# Fitting a nanobody to a molybdopterin synthase subunit

The surface this nanobody covers is a largely hydrophobic stretch of beta sheet, bordered by charged residues, a short helical segment and a proline-rich loop. It belongs to a bacterial molybdopterin synthase sulfur carrier subunit. Every structure and outcome here comes from computation, with nothing measured in the lab.

The target: MNRTKILFFATLRHQAGVRSTEMDLPEGTTVHQLKQLLIERFPGLDWQVMDHCLASVNQEYCDDETPIPTGAEVAFFPPVSGGSPTIL

The starting nanobody: QVQLQESGGGLVQAGGSLRLSCAGSGRTFDIDAVAWFRQAPGKEREFVSSIGFEEGLKVYRDSVKGRFTIARDNAANAVYLQMNSLKPEDTAVYYCAAALEDEDFYYWGQGTQVTVSS

The predicted pose of the binder on its target:
Amino acid sequence: MNRTKILFFATLRHQAGVRSTEMDLPEGTTVHQLKQLLIERFPGLDWQVMDHCLASVNQEYCDDETPIPTGAEVAFFPPVSGGSPTIL
Amino acid sequence: QVQLQESGGGLVQAGGSLRLSCAGSGRTFDIDAVAWFRQAPGKEREFVSSIGFEEGLKVYRDSVKGRFTIARDNAANAVYLQMNSLKPEDTAVYYCAAALEDEDFYYWGQGTQVTVSS
Repeated sequence: MNRTKILFFATLRHQAGVRSTEMDLPEGTTVHQLKQLLIERFPGLDWQVMDHCLASVNQEYCDDETPIPTGAEVAFFPPVSGGSPTIL
Repeated sequence: QVQLQESGGGLVQAGGSLRLSCAGSGRTFDIDAVAWFRQAPGKEREFVSSIGFEEGLKVYRDSVKGRFTIARDNAANAVYLQMNSLKPEDTAVYYCAAALEDEDFYYWGQGTQVTVSS
């Protein structure tokens, strides 16, 4: 297990109810997998928002497939767009 | 409501420097983070850098890390992007965007043009 610090910004902080948390993650956990774990732990987080939110690992902007290294700091910011598909 | 105004863009030769400013007004006390994005002609808008206001967390796109520095003025409703060692590939309209704690969208500035000539 790998202790990871997670930071929430802006409305994600309000939805999670905390500014930050720590989790023990399995080795090889990706940012995408972490997002899934967080919505289970924090019911106020909306998957539609989390799926499209911006992420950083150790202060570097990253995509969802990025593996989380040992002792990492992961930060989440709200999505640039709402992430909803356009309805015709 | 938050209003953002970018400034500091212009024409510069490759290797030069510019400092962009993002000045805010309105509900600026509720801003939790500011980010810079850029958009080159025919390309999608891309993330450049961000700063979290409470923790001071700075994030950079890999292609600008070490060349660009984001900073917040502690008295200010302002955020700066110091851009050094500019390359023609940095040519774009630069936008600042503010994220508030109680809303899940960004307030956007109008953009400032940065043109880097070879």

Residues are numbered sequentially along each chain, without an antibody numbering scheme. Each step edits the nanobody and compares it with the incumbent, the best design so far.

## Step 1: Positions 32, 57 and 58

Changing aspartate 32 to valine, leucine 57 to phenylalanine and lysine 58 to serine is predicted to weaken binding. In the incumbent, Asp32 of CDR1 forms a salt bridge with target Arg13, while in CDR2 Leu57 rests on target Phe9 and Gln59, and Lys58 only grazes Gln59. The variant cannot be placed reliably, so no single edit can be blamed.

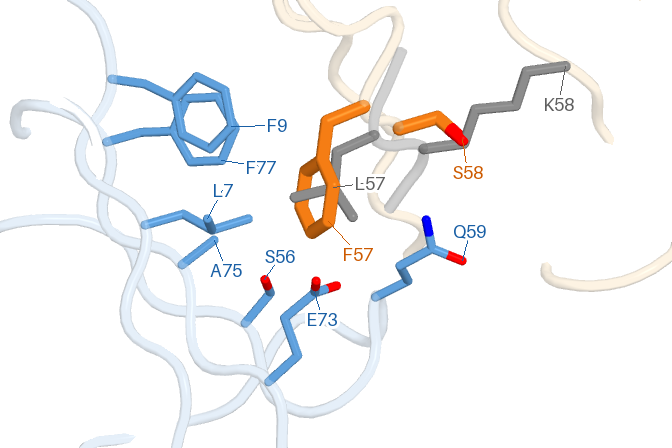
Leucine 57 to phenylalanine and lysine 58 to serine near target Phe9, Gln59 and Phe77, with old side chains gray, new ones orange and target residues blue. Each close-up shows one of several predicted models, with close polar atoms joined by dashes; the text follows the consensus of the predictions, so the two can differ.

## Step 2: Positions 32, 100 and 106

With aspartate 32 to serine, leucine 100 to tyrosine and tyrosine 106 to tryptophan, predicted binding is essentially unchanged. Ser32 keeps the packing and hydrogen bond to target Ala10 but loses the salt bridge. In CDR3, position 100 stays peripheral, and Trp106 trades target Pro79 and Val80 for Phe77. Gains and losses may cancel. The incumbent stays.

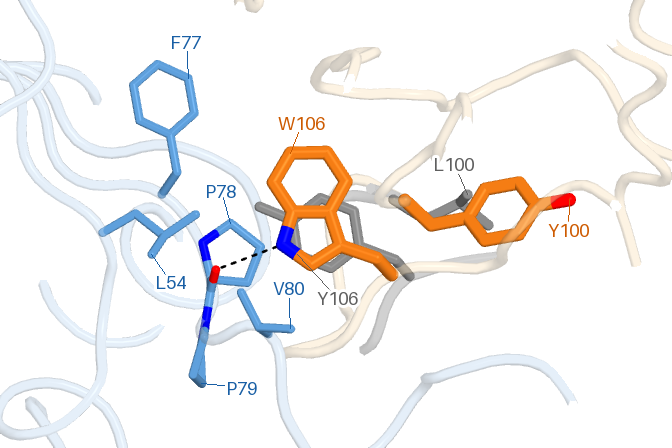
Tyrosine 106 to tryptophan and leucine 100 to tyrosine, with target Phe77, Pro78 and Val80.

## Step 3: Position 32

Aspartate 32 to glutamate comes out behind in the prediction. Glutamate still pairs with target Arg13 and bonds to the backbone of Ala10, but no longer packs against that alanine. The charge is the same, so the extra methylene probably spoils a close fit.

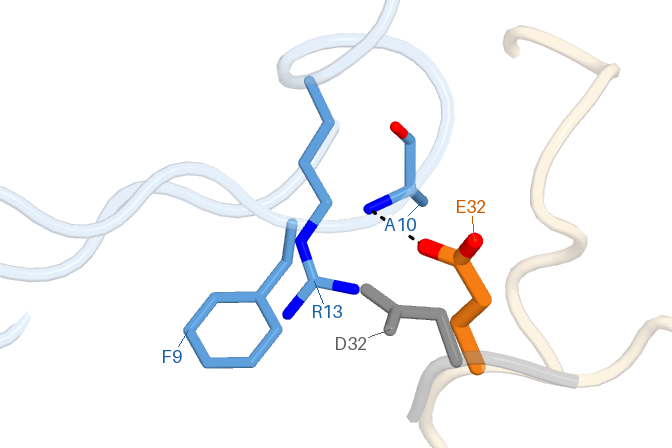
Aspartate 32 to glutamate beside target Phe9, Ala10 and Arg13.

## Step 4: Position 106

Tyrosine 106 to tryptophan, on its own, is predicted to strengthen binding. Tyrosine lies along target Pro78, Pro79 and Val80, with a hydrogen bond to the Pro78 backbone. Tryptophan packs against Phe77 and bonds to the backbone of both prolines. Its broader ring and indole NH plausibly suit a site combining hydrophobic surface with exposed carbonyls. This becomes the incumbent.

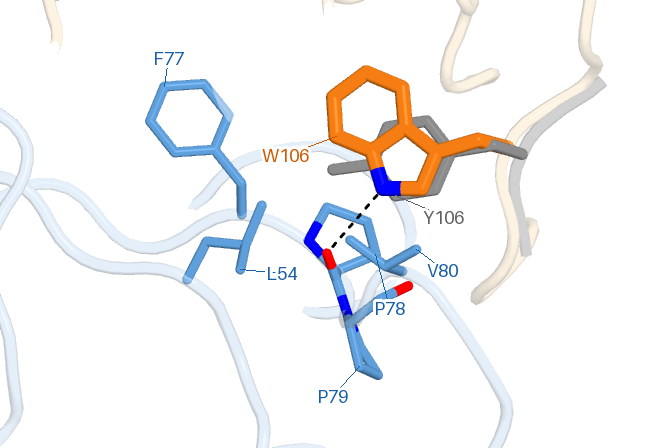
Tyrosine 106 to tryptophan beside target Phe77, Pro78, Pro79 and Val80.

## Step 5: Positions 52 and 102

After glycine 52 to lysine and aspartate 102 to tyrosine, the nanobody is predicted to bind far more weakly. Gly52 in CDR2 only brushes target Phe9, and Asp102 in CDR3 brushes Thr11 and His14. No dependable complex emerges. A long, positive side chain may fit poorly near target Arg13 and Arg19, but the edits cannot be separated.

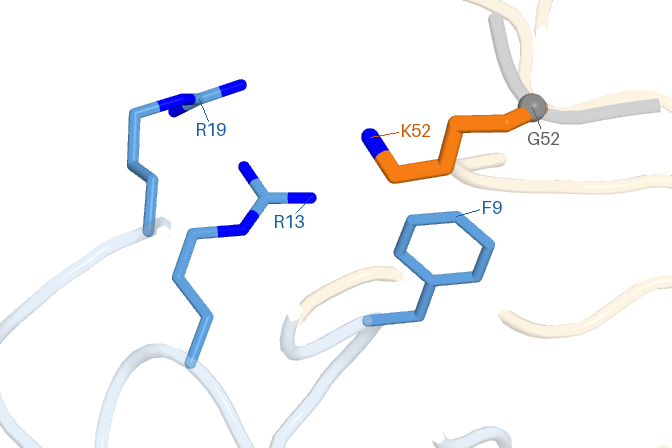
Glycine 52 to lysine near target Phe9, Arg13 and Arg19.

## Step 6: Positions 58 and 101

Lysine 58 to leucine with glutamate 101 to aspartate leaves predicted binding about where it was. Position 58 hardly meets the target either way. Asp101 in CDR3 retains the backbone pairing with target Thr11 and adds a backbone hydrogen bond with His14, to no evident benefit. Neither edit is kept.

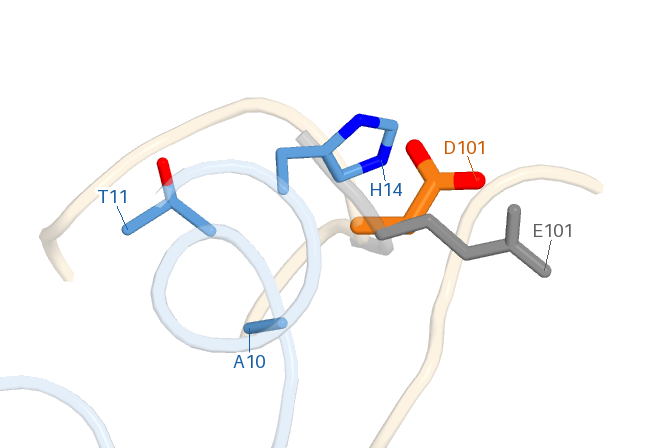
Glutamate 101 to aspartate beside target Ala10, Thr11 and His14.

## Step 7: Positions 57 and 101

Predicted binding is improved by leucine 57 to phenylalanine together with glutamate 101 to aspartate. Where leucine covers target Phe9 and Gln59, the flat ring also reaches Leu7, Glu73 and Ala75 across the sheet. Asp101 exchanges the bond with target Thr11 for one with His14, and the nanobody's Lys58 gains a backbone bond with target Gln59.

Since Asp101 brings no gain in step 6, the ring is the likelier cause, though it is not tested alone. Both edits enter the incumbent.

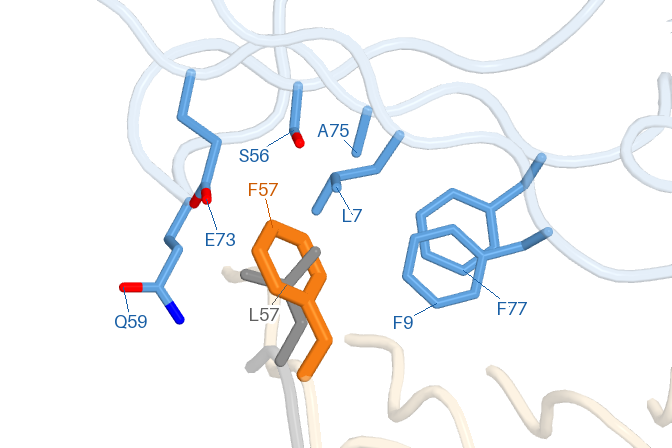
Leucine 57 to phenylalanine over target Leu7, Phe9, Gln59, Glu73 and Ala75.

## Step 8: Positions 33, 59 and 103

Alanine 33 to lysine, valine 59 to isoleucine and glutamate 103 to glutamine together fall far behind in the prediction. Ala33 in CDR1 sits against target Phe77, and Val59 in CDR2 nestles among target Ser56, Gln59, Glu60, Tyr61 and Phe77. Glu103 lies at the rim. The variant's placement is too uncertain to read, though burying a charge or crowding a snug site could each be costly.

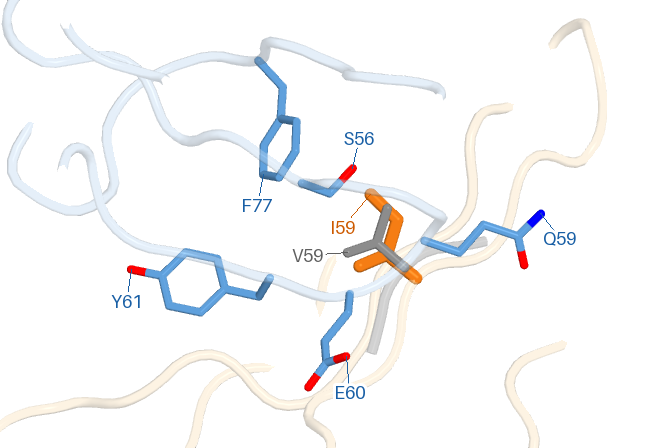
Valine 59 to isoleucine among target Ser56, Gln59, Glu60, Tyr61 and Phe77.

## Step 9: Positions 33, 58 and 104

With alanine 33 to valine, lysine 58 to leucine and aspartate 104 to serine, the design is predicted to bind more tightly. Val33 touches target Phe9 as well as Phe77, and the nanobody's Phe57 now also reaches Phe77. Leu58 preserves the backbone bond with target Gln59, while Ser104 in CDR3, like the aspartate, makes only glancing contact.

Fuller packing over the target's aromatic pair is a plausible reason, but no edit is isolated. All three carry forward.

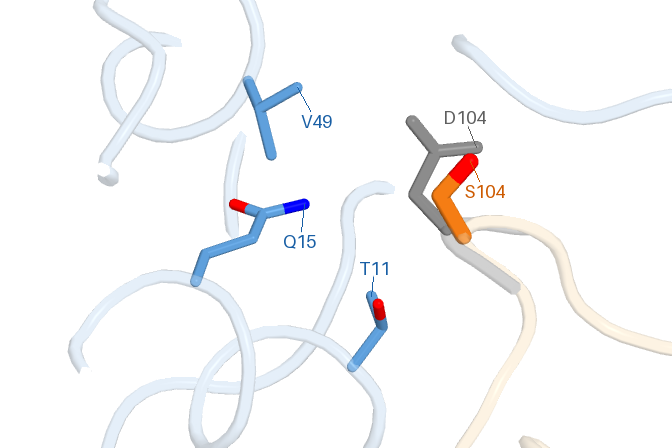
Aspartate 104 to serine near target Thr11, Gln15 and Val49.

## Step 10: Position 103

Glutamate 103 to tyrosine makes no real difference to predicted binding. Either side chain just skims target Thr11, so the ring apparently finds nothing to pack against. The incumbent keeps its glutamate.

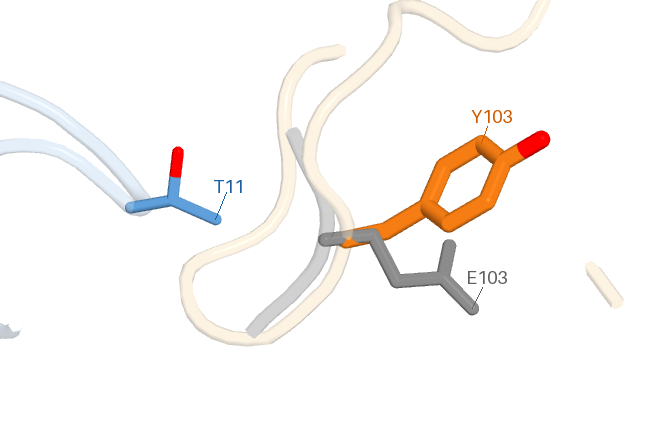
Glutamate 103 to tyrosine near target Thr11.

## Step 11: Positions 57, 58 and 104

Predicted binding is sharply reduced by phenylalanine 57 to tryptophan, leucine 58 to threonine and serine 104 to tyrosine. Trp57 covers much the same patch but loses target Phe77, and Thr58 keeps the backbone bond. Tyr104 adds packing against target Thr11, Gln15 and Val49, plus a hydrogen bond to Gln15. The contacts do not explain so large a drop, and new ones clearly do not guarantee a better prediction.

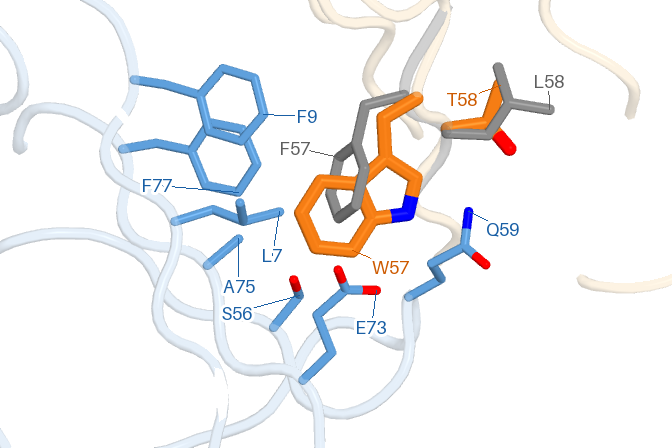
Phenylalanine 57 to tryptophan and leucine 58 to threonine near target Phe9, Gln59 and Phe77.

## Step 12: Position 32

Aspartate 32 to leucine is predicted to weaken binding. Leucine still packs against target Ala10, but can form neither the hydrogen bond to its backbone nor the salt bridge with Arg13. Alongside step 3, this suggests the site rewards both polarity and a short reach.

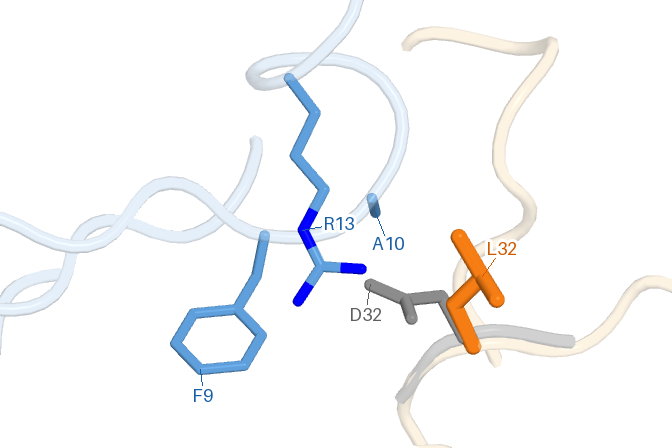
Aspartate 32 to leucine beside target Phe9, Ala10 and Arg13.

## Step 13: Positions 54 and 106

The variant with glutamate 54 to arginine and tryptophan 106 to leucine is predicted to bind much more weakly. Glu54 in CDR2 bridges target Arg13 and Arg19, whereas arginine loses those bridges and brings a positive charge near Arg13. Leu106 keeps the contact with target Val80 but cannot donate tryptophan's hydrogen bond to Pro78. Both losses probably matter, in unknown proportions.

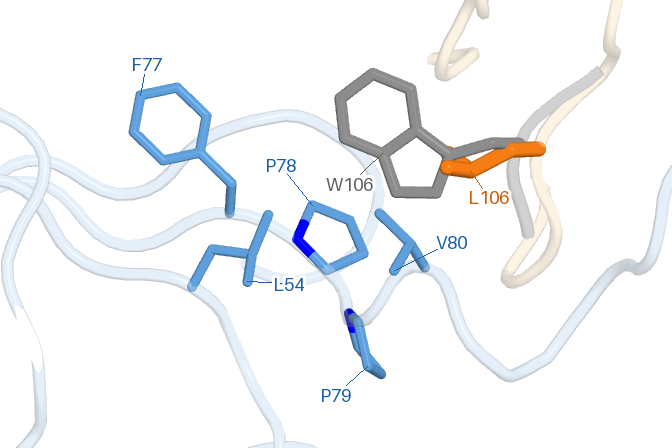
Tryptophan 106 to leucine beside target Pro78, Pro79 and Val80.

## Step 14: Position 102

For aspartate 102 to asparagine, predicted binding is about the same. Aspartate has only a fleeting touch with target Thr11, and asparagine has no lasting contact at all. The charge seems dispensable here, and the incumbent stands.

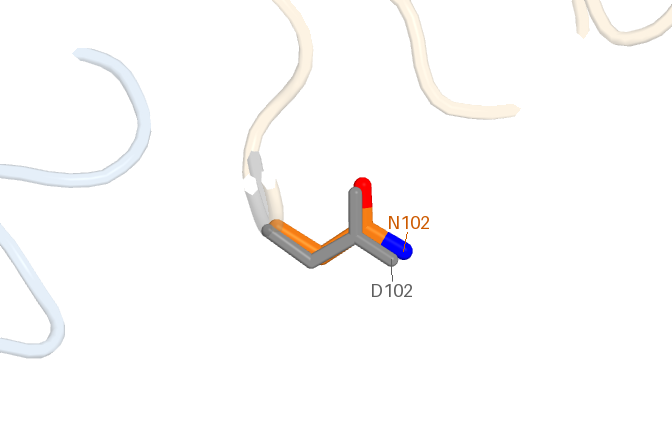
Aspartate 102 to asparagine, with no target residue close enough to be drawn.

## Step 15: Positions 32 and 54

Aspartate 32 to tyrosine plus glutamate 54 to aspartate comes out far behind in the prediction. These are the acids that engage target Arg13, with Glu54 also reaching Arg19. One edit swaps charge for bulk and the other shortens the reach, which may disrupt that network, but there is no trustworthy model to confirm it.

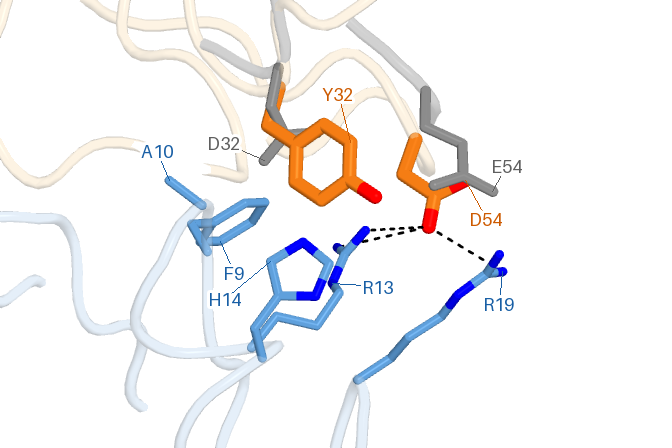
Aspartate 32 to tyrosine and glutamate 54 to aspartate near target Ala10, Arg13 and Arg19.

## Step 16: Positions 58 and 106

Predicted binding is reduced by leucine 58 to lysine and tryptophan 106 to tyrosine, both returns to starting residues. Position 58 keeps its backbone bond with target Gln59. Tyr106 keeps the Pro78 bond and the Val80 contact, and adds packing on Pro78 and Pro79, so the contacts do not account for the loss. The result agrees with step 4's preference for tryptophan, though Lys58 may contribute.

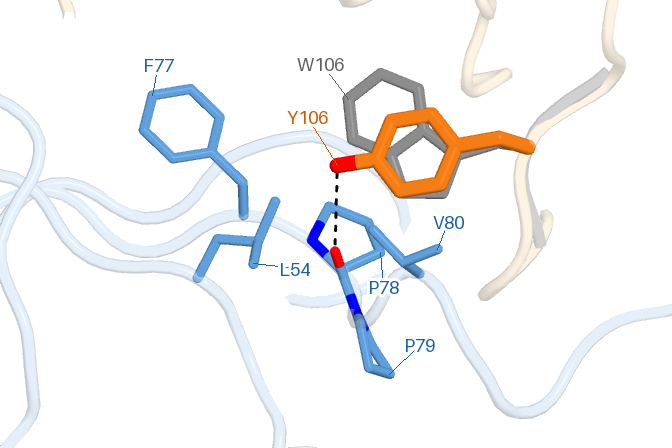
Tryptophan 106 to tyrosine beside target Pro78, Pro79 and Val80.

## What this target wants

The best design is the incumbent from step 9, with a confidently modelled interface and far better predicted binding than the start. Its accumulated edits give it Val33, Phe57, Leu58, Asp101, Ser104 and Trp106.

The final nanobody: QVQLQESGGGLVQAGGSLRLSCAGSGRTFDIDVVAWFRQAPGKEREFVSSIGFEEGFLVYRDSVKGRFTIARDNAANAVYLQMNSLKPEDTAVYYCAAALDDESFWYWGQGTQVTVSS

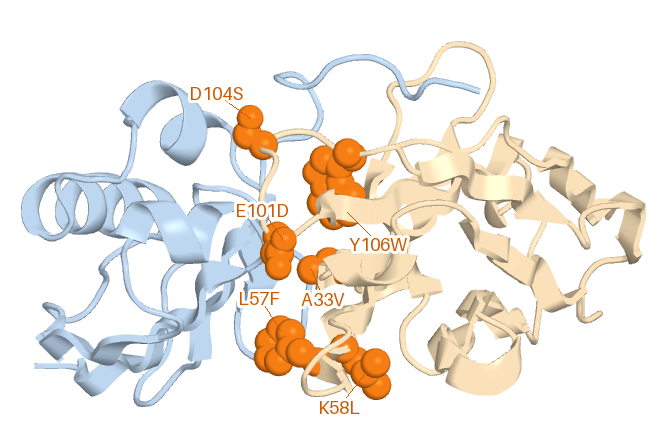
The final complex, with the target pale blue, the nanobody pale orange and side chains that differ from the start as orange spheres.

The predictions favor a fitted hydrophobic center over target Phe9 and Phe77, with valine at nanobody positions 33 and 59 and phenylalanine at 57. Beside the proline-rich loop they favor tryptophan at 106, a broad ring that can donate a hydrogen bond. Facing target Arg13 and Arg19, they favor acids: a short aspartate at 32 and a glutamate at 54.

The unedited framework completes the modelled interface. Its Phe37 and Trp108 cover target Val80, Phe47 meets target Tyr61, Tyr60 pairs with the target's backbone, and Lys65 bridges to target Glu60.

The predictions argue against a longer or purely hydrophobic residue at 32. Lysine at 33 or 52, arginine at 54 and tryptophan at 57 are also suspect, although each appears only alongside other edits. The substitutions tried alone at rim positions 102 and 103 offer no predicted gain.